# Recognizing a bacterial glutaredoxin with a nanobody

The site on this bacterial glutaredoxin mixes exposed aromatic rings and aliphatic side chains with charged groups and open stretches of backbone. A binder must cover the nonpolar surface while giving partners to the polar groups it takes out of water. Structures and outcomes here are computed predictions, and none has been measured in an assay.

Target sequence: MAEVIIYRTQYCPYCDMAKRLFREMEVPFEEIDITHDPEARAELIQRTGGKRTVPQIFINGTSVGGFTDVQALRRSGELDTMLATQ

Starting nanobody: EVQLVESGGGLVEAGGSLRLSCVASGLTFSRYLMAWFRQVPGQEREFVSHIDWDDGSTYYADSVKGRFTISRDNAKNAMYLQMNELKPDDTAVYYCAAIRISGSGIYIDEGDIFWGQGTQVTVSS

Numbering runs sequentially along each chain, not by an antibody scheme. At the start, the binder's framework and first two loops meet target Y11, P13, Y14 and the helix carrying D16, while CDR3 runs along target R52 to V54. Each mutant is made from, and compared with, the working design, the best so far.

## L to I at position 33, S to G at position 104

With these two substitutions, the predicted association with the target seems to deteriorate. In CDR1, L33 lies against target P13 and Y14, whereas I33 keeps only Y14. In CDR3, S104 packs against target Y14 and hydrogen bonds to T68, but glycine has no side chain to do either. Both losses may contribute, and the starting nanobody remains the working design.

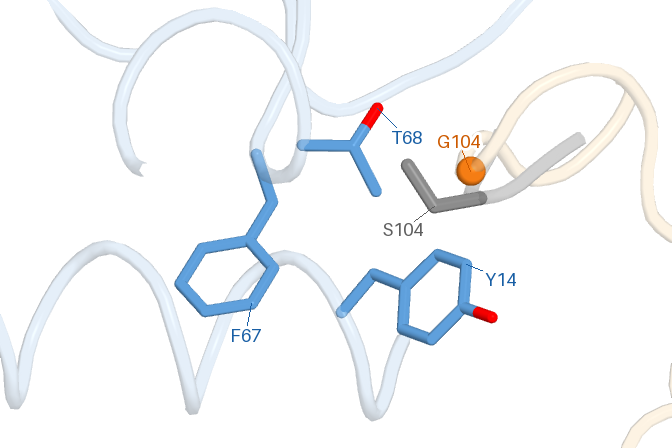
S to G at position 104 near target Y14, F67 and T68, with the old side chain gray, the new orange and target residues blue. Dashes in these pictures mark polar contacts in a single prediction; the text counts only contacts that most of the models share.

## L to I at position 33, D to L at 52, S to D at 102, S to G at 104

This mutant is predicted to be affinity-enhancing. Binder I33 now rests on target P13, and G104 again makes only glancing contact. In CDR2, L52 grazes target M17 where aspartate grazed Y14, and D102 in CDR3 gives up serine's faint touch on T53.

The substitutions at 52 and 102 are all that separate this mutant from the previous one, yet neither makes a firm contact. They may act indirectly, since binder F47 and H50 now engage target Y11 and binder E44 hydrogen bonds to target H36. All four substitutions enter the working design.

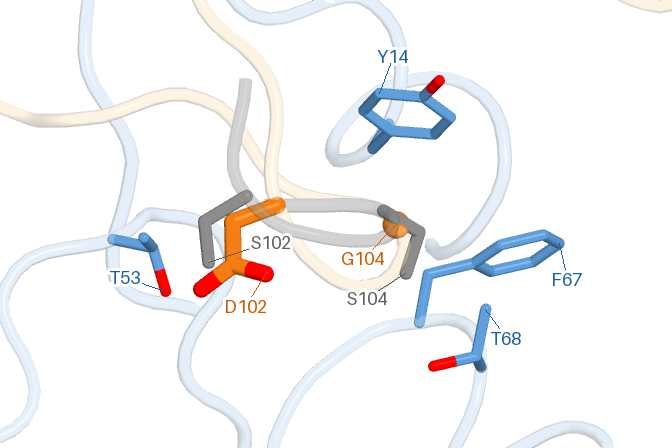
S to G at position 104 and S to D at position 102, with target Y14, T53, F67 and T68.

## I to F at position 108, E to V at position 110

By the model's reckoning, this CDR3 mutant is a much weaker binder than the working design, and it has no reliable placement on the target. Binder I108 nestles among target I34, R41, R52, T53 and V54, with backbone hydrogen bonds to R41 and R52. A rigid phenyl ring may not fit there. Binder E110 has no lasting contact, though its replacement could also matter.

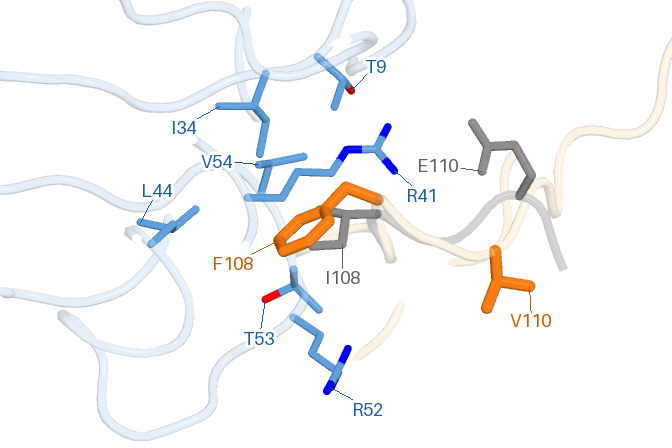
I to F at position 108 and E to V at position 110, with target I34, R41, R52, T53 and V54.

## H to F at position 50, G to S at 104, G to N at 105, D to N at 109

Predicted affinity for this mutant goes down sharply. In CDR2, F50 keeps histidine's packing on target P13 but loses target Y11, to which a phenyl ring cannot offer the same hydrogen bond. Binder S104 regains target Y14 and T68, and N105 meets T53. Neutral N109, however, loses the salt bridge to target R52. The lost polar pairings appear to outweigh the new contacts.

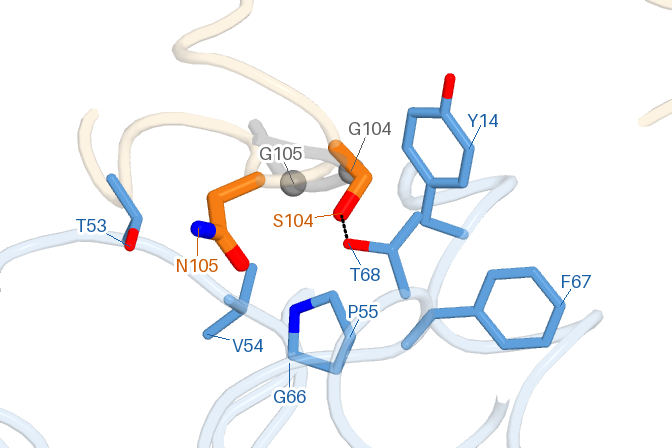
G to S at position 104 and G to N at position 105, with target Y14, T53 and T68.

## D to R at position 54

Given D to R at position 54, the model would expect greatly diminished binding. Neither side chain at this CDR2 position holds a contact with the target. Elsewhere, binder E44 loses target H36 and binder I106 loses target Y11, but the contacts do not explain so large an effect.

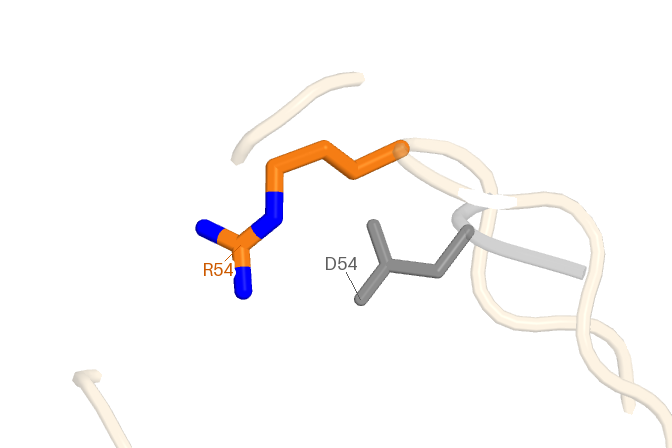
D to R at position 54, with no target residue close enough to be drawn.

## D to S at position 109

For D to S at position 109, the model expects binding to fall steeply. The CDR3 carboxylate pairs with the guanidinium of target R52, whereas serine, short and uncharged, finds no steady partner. As a lone substitution, it suggests that this salt bridge is a major support of the interface.

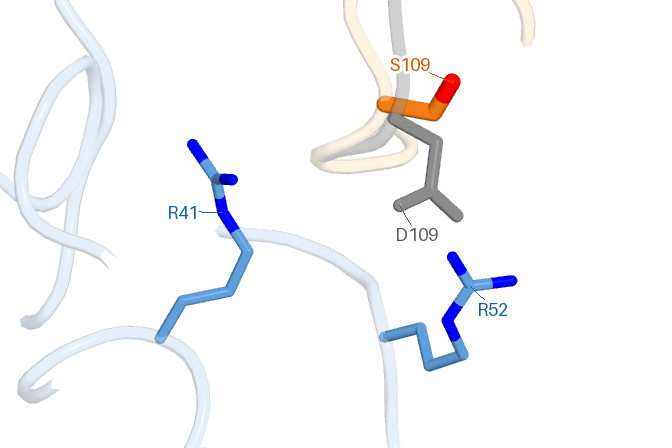
D to S at position 109, with target R41 and R52.

## G to Q at position 103, Y to Q at position 107

With these CDR3 substitutions, the modelled association seems to deteriorate badly. The backbone of binder G103 hydrogen bonds to target T68, a link that Q103 loses. Binder Y107 lies against target T53, whereas the flexible Q107 only brushes R52 and T53. Binder F47 and H50 also lose their packing and hydrogen bond, respectively, with target Y11. The two substitutions cannot be weighed separately here.

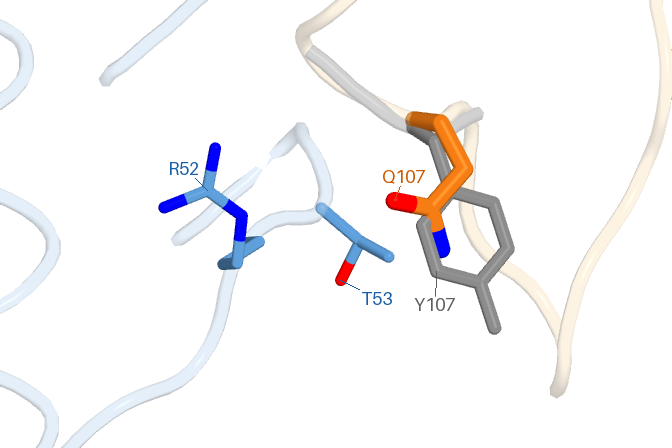
Y to Q at position 107, with target R52 and T53.

## Y to K at position 107

The mutant with Y to K at position 107 is predicted to be strongly affinity-lowering. Like glutamine, lysine only skims target R52 and T53, and the same contacts with target Y11 disappear. A broad ring probably covers T53 better than either flexible polar chain, and lysine also brings positive charge near an arginine.

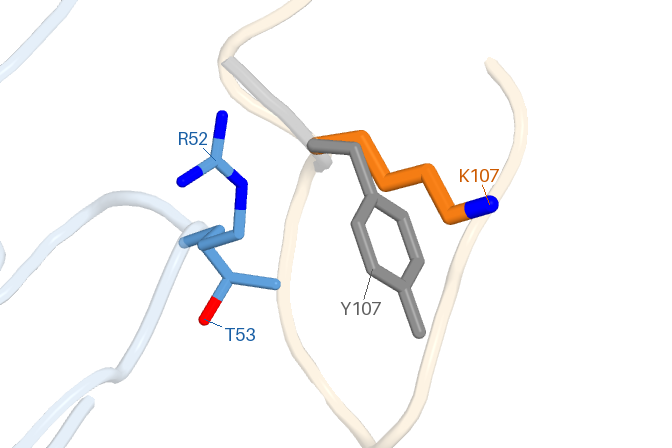
Y to K at position 107, with target R52 and T53.

## D to N at position 109

By the model's reckoning, D to N at position 109 gives a far weaker binder than the working design, with no dependable bound arrangement. Asparagine nearly matches aspartate in size and shape and can still form hydrogen bonds. The comparison therefore points to negative charge as the property that suits target R52.

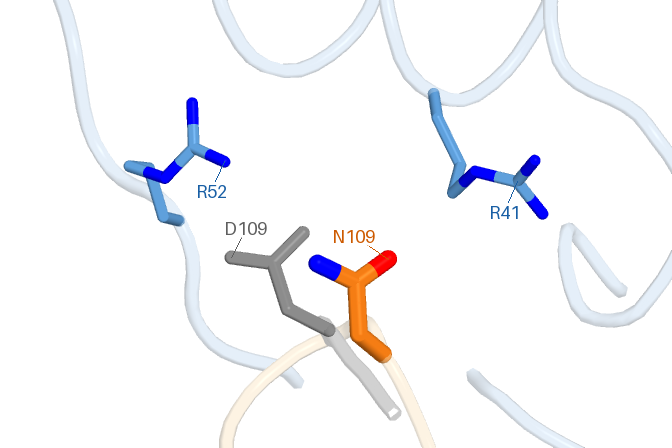
D to N at position 109, with target R41 and R52.

## L to T at position 52, Y to F at 107, I to Y at 108, D to K at 109

Predicted affinity for this mutant drops severely, and the model cannot settle on a complex. Binder K109 puts a positive charge where aspartate paired with target R52, and Y108 brings a bulky ring to isoleucine's niche. Either could be enough, so little can be learned about the smaller changes at binder positions 52 and 107.

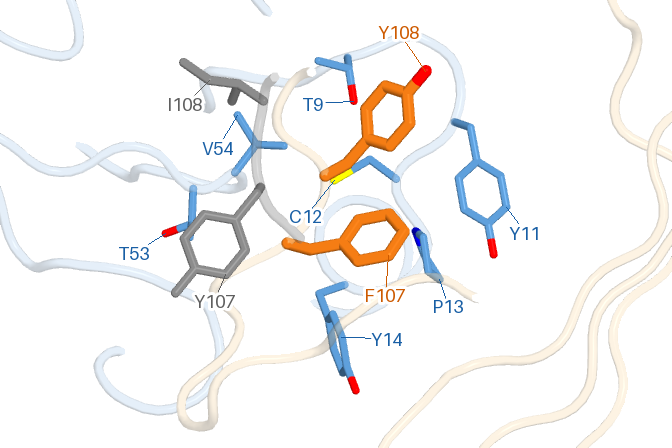
I to Y at position 108 and Y to F at position 107, laid onto the earlier design's pose, with target Y11, T53 and V54.

## H to P at position 50, I to D at position 108

Given these substitutions, the model would expect diminished binding. Binder P50 keeps target P13 but gives up histidine's hydrogen bond and packing with Y11. Binder D108 trades isoleucine's nonpolar contacts and backbone hydrogen bonds for a hydrogen bond to target T9 and a salt bridge to R41. These polar partners may soften the loss, but the mutant as a whole still falls short.

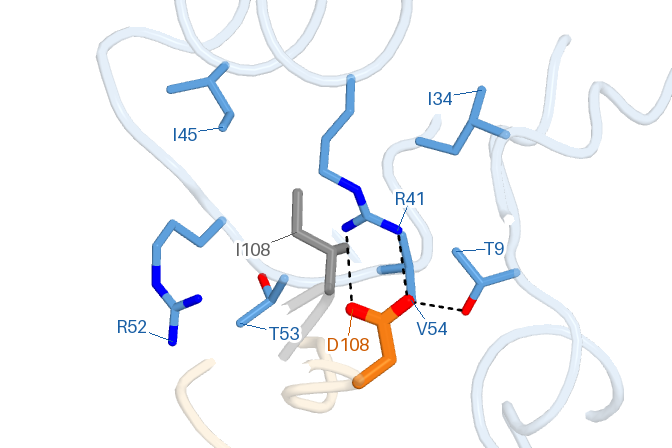
I to D at position 108, with target T9, I34, R41 and V54.

## G to E at position 103

For G to E at position 103, the model expects binding to fall a long way, and it finds no convincing docked structure. Glutamine here also accompanied the loss of the backbone hydrogen bond to target T68. Glycine may allow a bend in CDR3 that these larger residues resist.

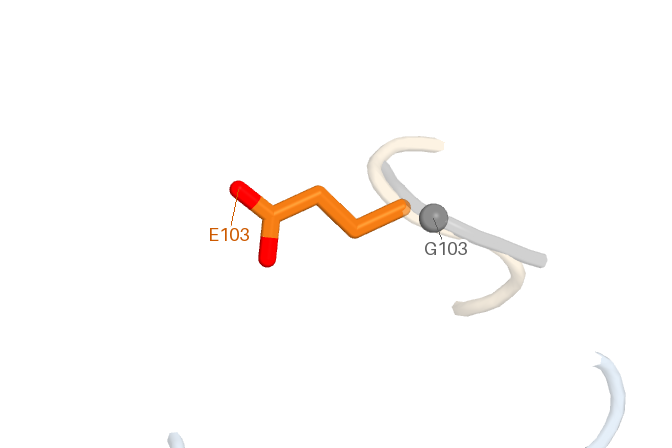
G to E at position 103, with no target residue close enough to be drawn.

## I to T at position 108, D to N at position 109

With this pair, the predicted association seems to deteriorate drastically, leaving the binder's position uncertain. Threonine keeps isoleucine's branching but offers less nonpolar surface to target I34 and V54. Since N109, which cannot form the salt bridge to target R52, already has this effect alone, threonine's share is unknown.

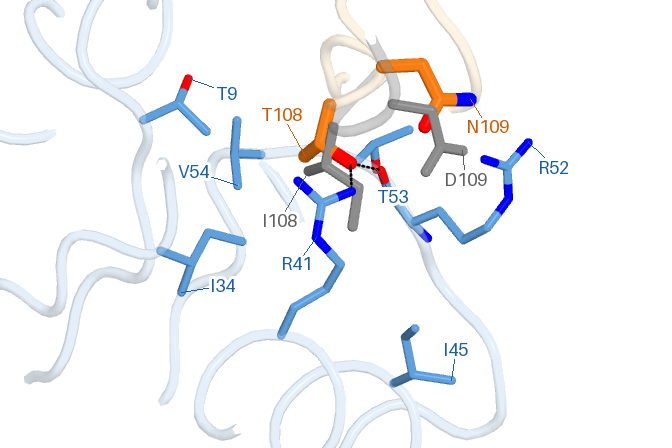
I to T at position 108 and D to N at position 109, with target I34, R41, R52 and V54.

## D to R at position 54, Y to K at position 59

This CDR2 mutant is predicted to be affinity-enhancing. Binder Y59, which met the target's D16 helix in the starting nanobody, has no steady contact in the working design. K59 forms a salt bridge with target D16. Binder R54 still has no steady partner and was unfavorable alone, so the gain most likely comes from the lysine. Both substitutions are carried forward.

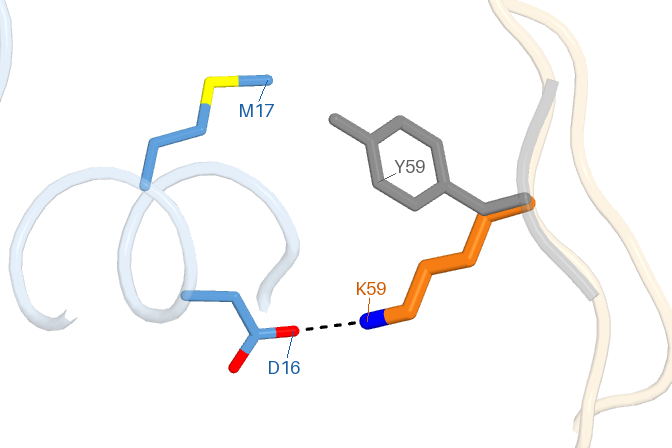
Y to K at position 59, with target D16 and M17.

## D to Y at position 102, D to W at position 109

By the model's reckoning, this mutant binds far more weakly than the working design. Binder position 102 only grazes target T53 with either side chain. W109 lies against target I45 and R52 but forfeits the salt bridge, while binder I106 loses target Y14 and V54 and binder Y107 shifts from T53 to R52. Added bulk seems a poor exchange for the charge pair.

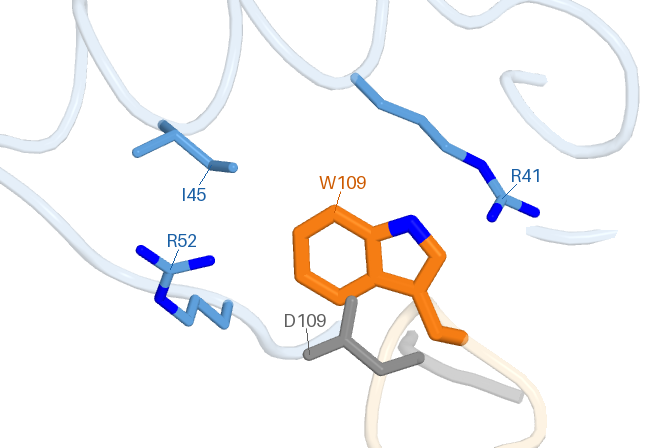
D to W at position 109, with target R41, I45 and R52.

## G to F at position 104

Predicted affinity for G to F at position 104 goes up. Glycine only skirts target Y14, V54, P55, F67 and T68, whereas phenylalanine packs against the rings of Y14 and F67. Binder I33 also gains target Y14, and I108 gains I45. Covering an exposed aromatic patch plausibly explains the improvement, and F104 joins the working design.

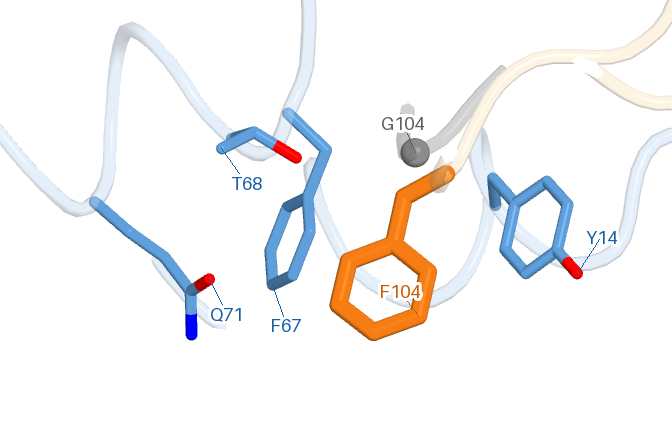
G to F at position 104, with target Y14, F67, T68 and Q71.

## What the target asks of a binder

The last mutant is the best overall, with a confidently modelled interface and far better predicted binding than the start. It carries I33, L52, R54, K59, D102 and F104.

Final sequence: EVQLVESGGGLVEAGGSLRLSCVASGLTFSRYIMAWFRQVPGQEREFVSHILWRDGSTKYADSVKGRFTISRDNAKNAMYLQMNELKPDDTAVYYCAAIRIDGFGIYIDEGDIFWGQGTQVTVSS

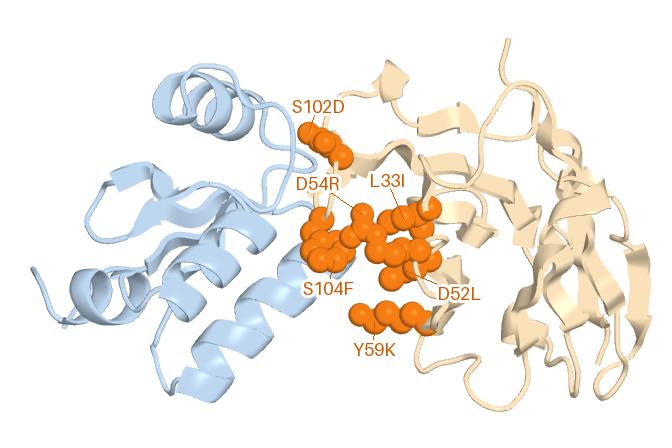
The whole final complex, with the target pale blue, the binder pale orange and side chains that differ from the start as orange spheres.

The predictions favor an interface carried largely by CDR3. Binder I106 and I108 supply aliphatic packing and pair their backbones with target V54 and R52, although neither side chain is tested alone. Position 107 favors tyrosine over target T53, position 104 an aromatic ring against target Y14 and F67, and position 103 glycine. Outside this loop, binder H50 hydrogen bonds to target Y11, which binder F37 and F47 help enclose.

Two charge pairs complete the favored arrangement: binder D109 with target R52, and binder K59 with target D16. The predictions argue against removing the negative charge at 109, placing a flexible polar chain at 107 or giving 103 a long side chain. With less certainty, because other substitutions accompany them, they also disfavor replacing H50 or putting aromatic or polar residues at 108.